An arginine on a loop of the target, a BTB domain-containing protein from Metastrongylidae, sits directly beside a glutamate, placing opposite charges next to a largely helical site. The binder is a 68-residue minibinder with two helices. All structures here are models, and every effect on binding is a computed estimate that has not been tested by experiment.

Target sequence: MAEISEHFLIEGKHRTFRIVAGGFTFYVIGHFLAEISSFFDAAFFGDFAEAREKVVTLQTDSAEDVAVFLEVVHPGERKKITERNCAIMMRYSDIWDISSLRTECTDYLHA

Starting binder sequence: MSLKQIESILKKVKKLIKKQLKDLKKEVKKMSKEEAEEYTKEINKIVKDLRELYKKYSKKYKKAKKEQ

Backbone model:
Amino acid sequence: MAEISEHFLIEGKHRTFRIVAGGFTFYVIGHFLAEISSFFDAAFFGDFAEAREKVVTLQTDSAEDVAVFLEVVHPGERKKITERNCAIMMRYSDIWDISSLRTECTDYLHA
Amino acid sequence: MSLKQIESILKKVKKLIKKQLKDLKKEVKKMSKEEAEEYTKEINKIVKDLRELYKKYSKKYKKAKKEQ
């Protein structure tokens, strides 16, 4: 069973933006995700309803996949790229345009 | 990205798929039926994602070789 960190399930002083996926609400640092991801920059700070509401809903992603993504990239206790998460992390690096994550994934795959 | 780098990625991904399936077979013997069913579903998802990654990089390889 995948374990989801409680850290993101509880709103924090600086984690005031939300990602909704698989029935879970993840509280994140919107400015951080926007800095590393053009997708989240547009979603959280663009001219869309998501920016006004400080929320992005990911309709096709599981809560488990999103939790792993946050554990890998978001500030806090960071987890590494592994044999079990590298494929989904590579996919997220592409669809959310996160060059630093893409580099981490390709470094892992070239090892 | 060079053809050599793409080949390395393809080889690694194929190796990871084989490892996941081998480990699945070994680990389910240690589990109850219900635990084994849930674990198998999880591993099948990971393998599916790895197969999609393999497919993506296979397309990249063919495209890069064509341009060579």

In the starting model, the binder's first helix runs from target Leu109 and His110 to target Glu83. Its second helix meets target Arg84, Asp65, Ala87 and Met90. All mutations are in the binder, and each mutant is compared with the baseline, the best design up to that point.

## Mutant 1

With Asp23Glu and Lys48Gly, predicted affinity rises. Position 23, in the first helix, remains an acid near the like-charged target Glu83, while position 48 has no stable target contact before or after. Binder Gln20 gains a hydrogen bond to target Arg84, which may help, although neither mutation is tested alone. Both are carried into the baseline.

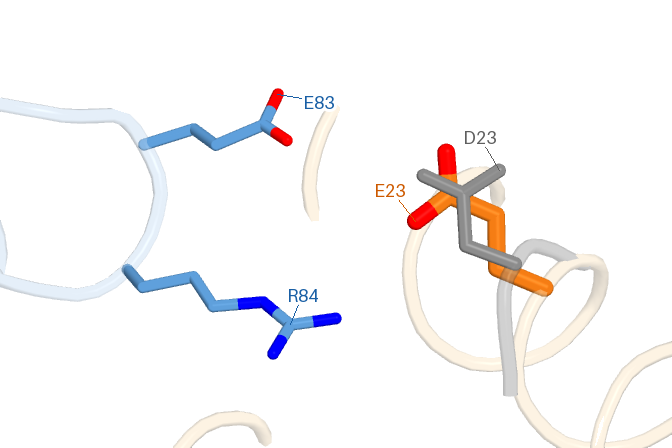
Asp23Glu near target Glu83 and Arg84, with the old side chain gray, the new one orange and target residues blue. These views use one predicted model apiece and draw its polar contacts as dashes; a bond that most other predictions lack is treated as absent in the text.

## Mutant 2

Ile43Arg with Leu50Met is predicted to be tolerated, without a gain. In the second helix, Arg43 brings positive charge near target Arg84, and Met50 only grazes target Ala87, where leucine rested. Binder Gln20 and Tyr39 lose their hydrogen bonds to Arg84. The contacts do not explain why this costs so little, and the baseline stands.

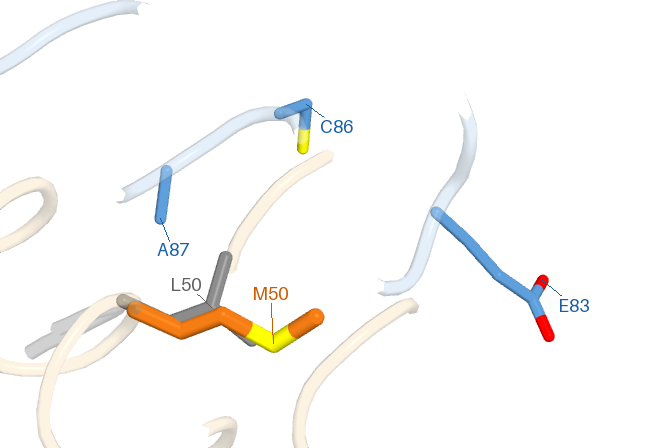
Leu50Met with target Glu83, Cys86 and Ala87.

## Mutant 3

Lys29Pro and Leu50Asn leave predicted affinity essentially unchanged. Position 29 stays clear of the target, and Asn50 only brushes target Glu83 and Ala87. The hydrogen bonds to target Arg84 are lost, perhaps offset by a salt bridge to it from binder Glu42 and a bond from binder Gln20 to the Glu83 backbone. Neither mutation is kept.

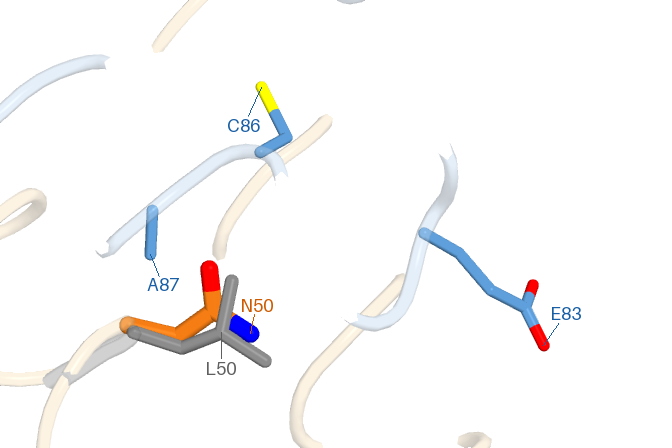
Leu50Asn with target Glu83, Cys86 and Ala87.

## Mutant 4

Gln20Pro with Leu53Asp is predicted to be severely damaging, and the binder can no longer be placed reliably. Proline removes the hydrogen bond to target Arg84 and may distort the first helix. Aspartate puts a charge where Leu53 lay against the nonpolar target Ala87 and Met90. Either could be responsible.

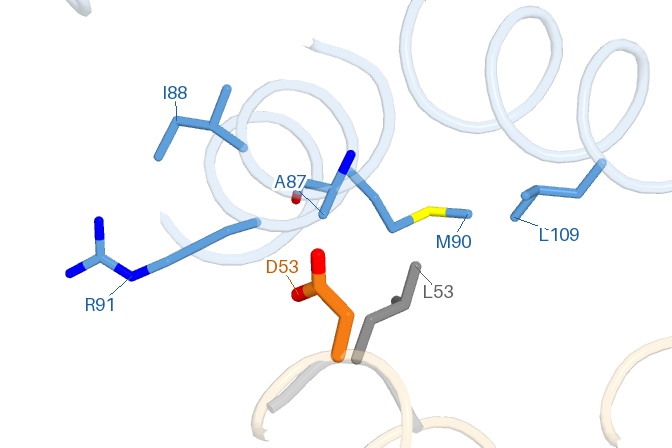
Leu53Asp overlaid on the earlier pose, with target Ala87, Ile88, Met90, Arg91 and Leu109.

## Mutant 5

Predicted affinity falls steeply with Leu16Ala and Leu50Ile, and the model has no trustworthy binding mode. Leu16, in the first helix, lightly touched target Glu83, Cys86, Tyr108 and Leu109. Alanine may leave a gap there, while isoleucine changes the shape presented to target Ala87.

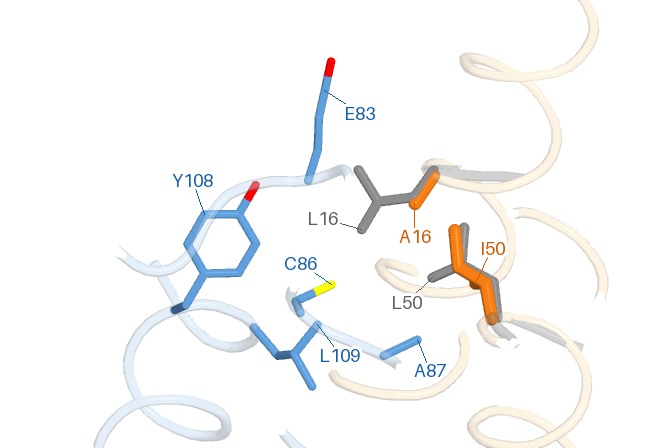
Leu16Ala and Leu50Ile overlaid on the earlier pose, with target Glu83, Cys86, Ala87, Tyr108 and Leu109.

## Mutant 6

The calculation strongly disfavors Gln5Tyr with Leu50Gly, leaving the binder's position uncertain. Gln5 rested against target His110, where a bulky ring may fit poorly. Glycine removes the side chain that met target Ala87 and also tends to destabilize helices.

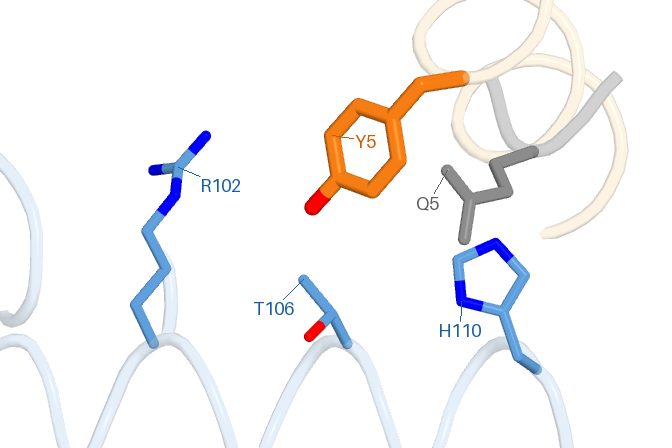
Gln5Tyr with target Arg102, Thr106 and His110.

## Mutant 7

When Leu16Ile is combined with Leu50Asn, predicted affinity increases. Ile16 settles against target Glu83, which leucine only grazed, and Asn50 keeps the contact with target Ala87. At target Arg84, a salt bridge from binder Glu42 replaces the hydrogen bond from binder Gln20. Asn50 brought no gain in mutant 3, which suggests that Ile16 or the pairing matters. Both mutations enter the baseline.

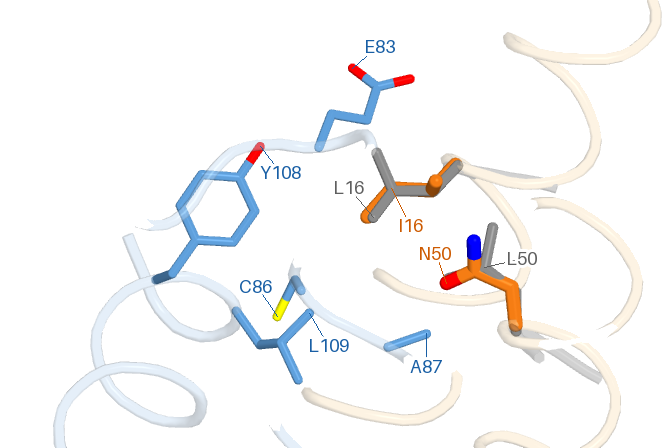
Leu16Ile and Leu50Asn with target Glu83, Cys86, Ala87, Tyr108 and Leu109.

## Mutant 8

Ile16Lys and Lys45Tyr cause a large fall in predicted affinity, with no reliable docking. Lysine could in principle pair with target Glu83, but it probably cannot reproduce isoleucine's compact fit. In the second helix, tyrosine removes the positive charge that formed a salt bridge with target Asp65.

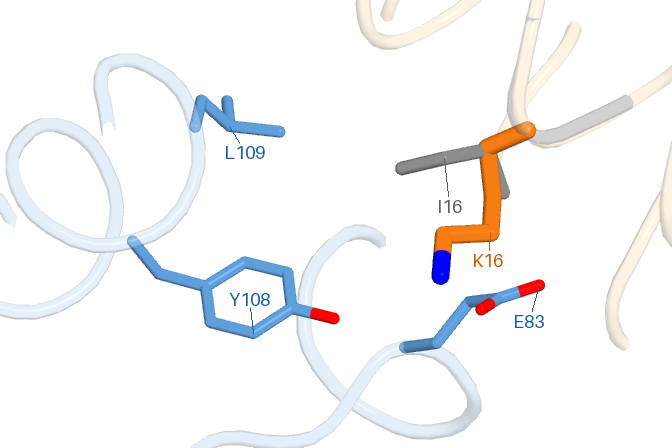
Ile16Lys overlaid on the earlier pose, with target Glu83, Tyr108 and Leu109.

## Mutant 9

The triple mutant Ile16Val, Tyr39His and Asp49Gly is heavily disfavored by the calculation, and its placement is unresolved. Valine offers target Glu83 less surface, and histidine may not reach target Arg84 as the tyrosine hydroxyl did. Asp49 only skimmed target Ala87 and Ile88, but glycine could loosen the second helix.

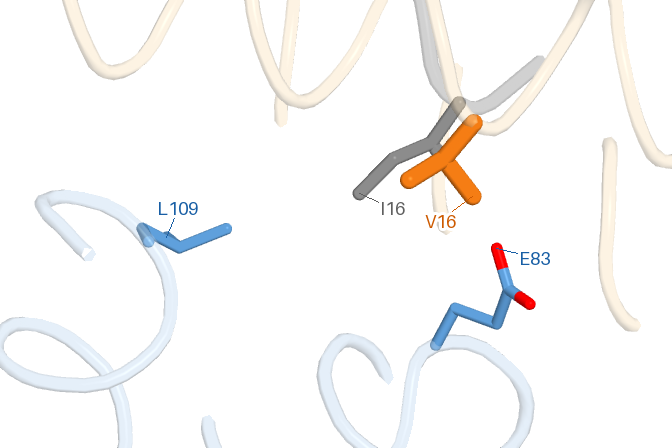
Ile16Val with target Glu83 and Leu109.

## Mutant 10

Predicted affinity decreases with Lys19Glu and Tyr39Leu. Lys19 lay along target Glu83 and formed a salt bridge with it, while Tyr39 hydrogen-bonded to target Arg84. Neither replacement holds a target contact, as expected for an acid facing an acid and a side chain with no hydrogen-bonding group.

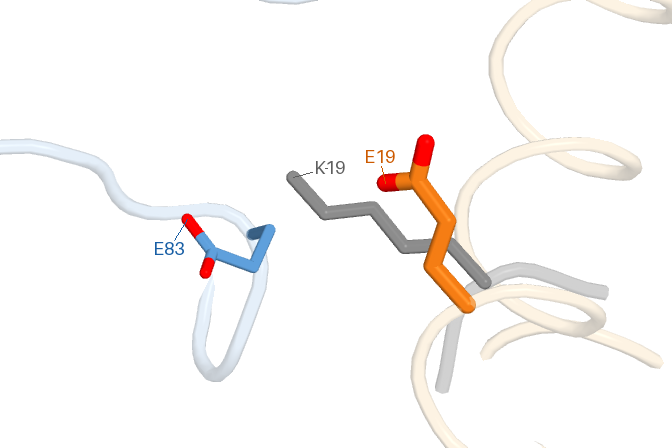
Lys19Glu with target Glu83.

## Mutant 11

Together, Ile16Tyr, Asp49Tyr and Lys56Arg are predicted to be highly damaging. Yet Tyr16 meets target Glu83 and Tyr108, and Tyr49 hydrogen-bonds to target Asp65 while covering target Ala87, Ile88 and Arg91. Arg56 preserves the lysine's salt bridge to target Asp94. Binder Asn50 loses its contact with Ala87, so the rings may disturb the fit, but the contacts do not account for so large a decline.

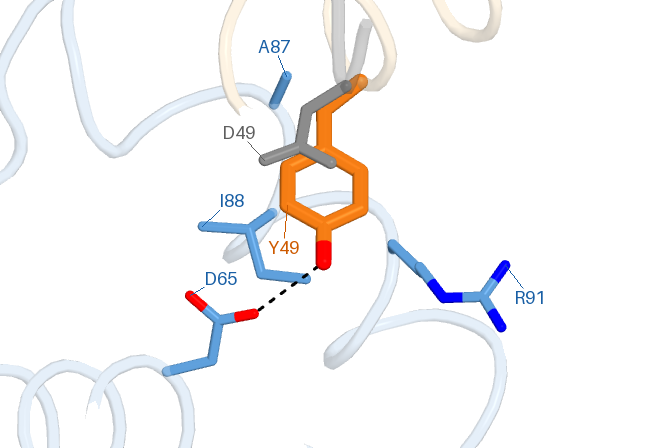
Asp49Tyr with target Asp65, Ala87, Ile88 and Arg91.

## Mutant 12

Ile46Gln with Tyr57Lys sharply lowers predicted affinity, and no dependable complex emerges. In the second helix, Ile46 lay against target Arg84 and Tyr57 against target Met90. Both replacements are more polar and flexible, so they plausibly cover these side chains less well.

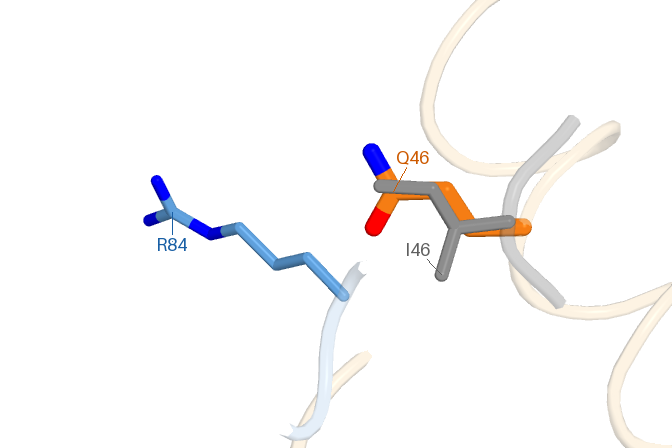
Ile46Gln with target Arg84.

## Mutant 13

Val13Ile, Lys15Met and Ile16Leu are jointly disfavored by the calculation. Ile13 only grazes target Leu109, where valine fitted closely, and position 15 stays off the interface. Leu16 again makes only light contact with target Glu83. Binder Lys19 and Asn50 also lose their packing against target Glu83 and Ala87, respectively, suggesting that small changes in shape loosen the wider interface.

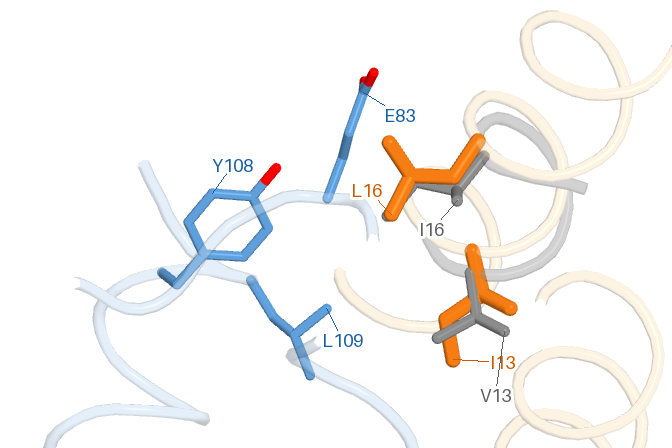
Ile16Leu and Val13Ile with target Glu83, Tyr108 and Leu109.

## Mutant 14

With Gln5His and Lys45Tyr, predicted affinity drops markedly and the binding mode becomes uncertain. Histidine replaces the glutamine resting on target His110, and tyrosine again removes the charge paired with target Asp65. Each change echoes an earlier poor mutant, so their shares cannot be separated.

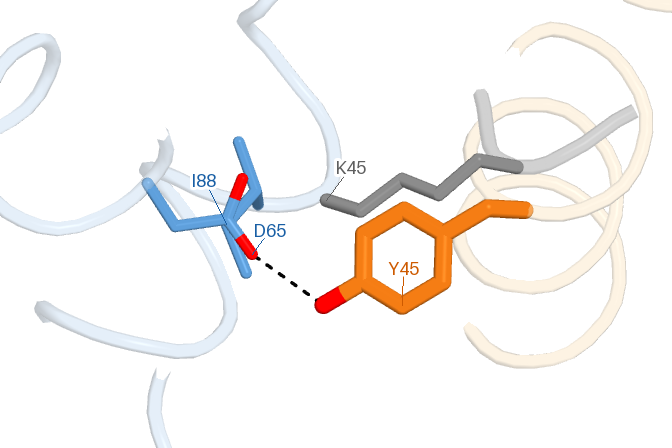
Lys45Tyr with target Asp65 and Ile88.

## Mutant 15

Asn50Leu with Lys56Arg is predicted to be damaging. Leucine still contacts target Ala87, but Arg56 loses the salt bridge to target Asp94, and new hydrogen bonds from binder Gln5 and Gln20 apparently do not compensate. Arginine kept that bridge in mutant 11, so its loss seems to depend on context.

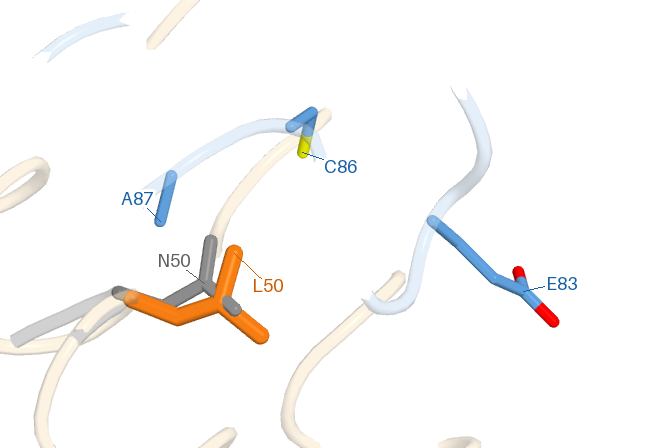
Asn50Leu with target Glu83, Cys86 and Ala87.

## Mutant 16

Predicted affinity falls with Lys45Asn and Asn50Trp. Tryptophan spreads across target Glu83, Cys86, Ala87 and Leu109 and hydrogen-bonds to the Glu83 backbone. However, binder Ile16 loses its fit against Glu83, possibly crowded out by the ring, and Asn45 gives up the salt bridge to target Asp65.

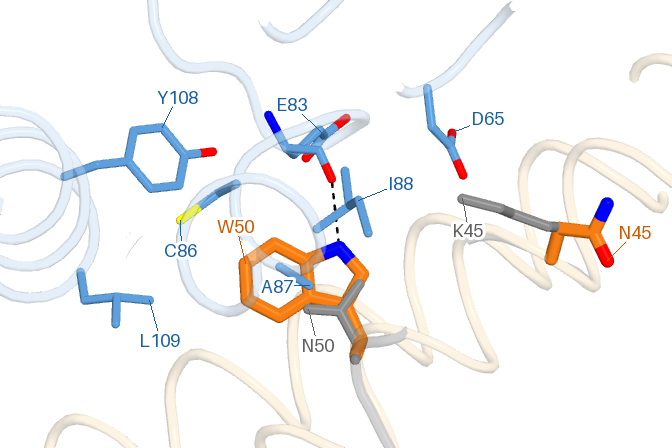
Asn50Trp and Lys45Asn with target Asp65, Glu83, Cys86, Ala87, Ile88, Tyr108 and Leu109.

## Mutant 17

Gln5Thr and Leu53Val bring a large decrease in predicted affinity. Thr5 still meets target His110, Val53 still meets target Ala87 and Met90, and binder Ile9 shifts from His110 to target Thr106. These modest changes hardly explain the result, though both new residues are shorter and β-branched, and so less suited to a helix.

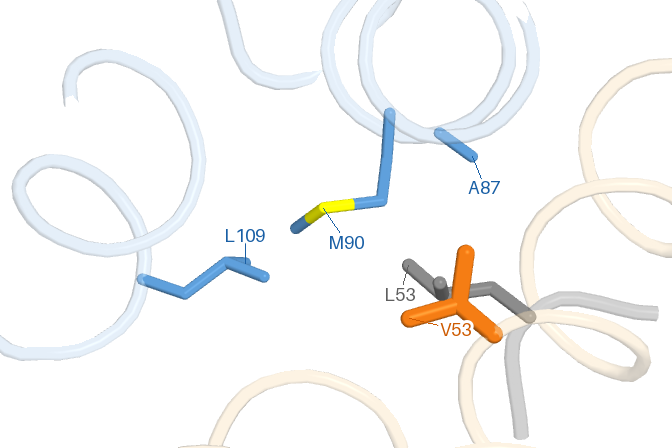
Leu53Val with target Ala87, Met90 and Leu109.

## Mutant 18

Glu7Lys, Gln20Leu and Glu67Ala are predicted to be advantageous together. Positions 7 and 67 have no lasting target contact before or after. Gln20 brushed target Glu83 and Arg84, and leucine only brushes Arg84. These contacts do not explain the gain, which might reflect helix stability or overall charge. All three mutations are retained.

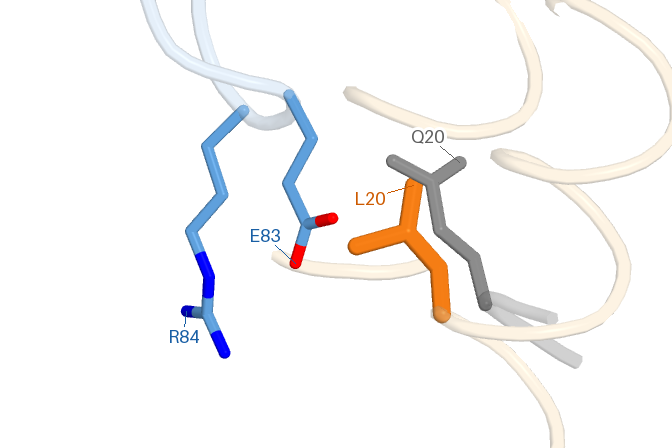
Gln20Leu with target Glu83 and Arg84.

## The final design and what the target favors

Mutant 18 is the best design overall, with a confidently modeled interface and predicted affinity far above that of the start. It carries Glu7Lys, Leu16Ile, Gln20Leu, Asp23Glu, Lys48Gly, Leu50Asn and Glu67Ala.

Final binder sequence: MSLKQIKSILKKVKKIIKKLLKELKKEVKKMSKEEAEEYTKEINKIVGDNRELYKKYSKKYKKAKKAQ

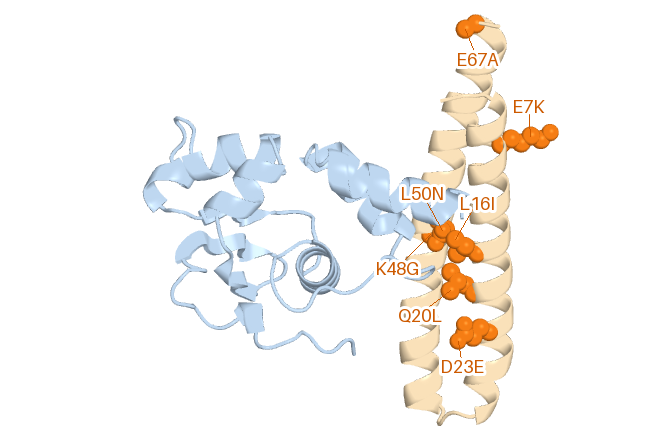
The final complex, with the target pale blue, the binder pale orange and side chains that differ from the start as orange spheres.

Because every mutant combines changes, single-position preferences are inferences. Around target Glu83, the predictions favor isoleucine at binder position 16 and lysine at 19. Target Arg84 takes a hydrogen bond from binder Tyr39, nonpolar contact from Ile46 and, in the final model, a salt bridge from Glu23. Lysines at binder positions 45 and 56 match target Asp65 and Asp94.

Target Ala87 and Met90 appear to suit binder Leu53 and Tyr57, with the modestly sized Asn50 alongside. Target Leu109 and His110 are met by binder Gln5, Ile9, Lys12 and Val13.

The predictions disfavor combinations that replace Ile16 or Gln5, shorten Leu53, make positions 46 and 57 more polar, or remove the positive charges facing the target's acids. They also disfavor the mutants with large rings at 16, 49 or 50, even when those rings add contacts.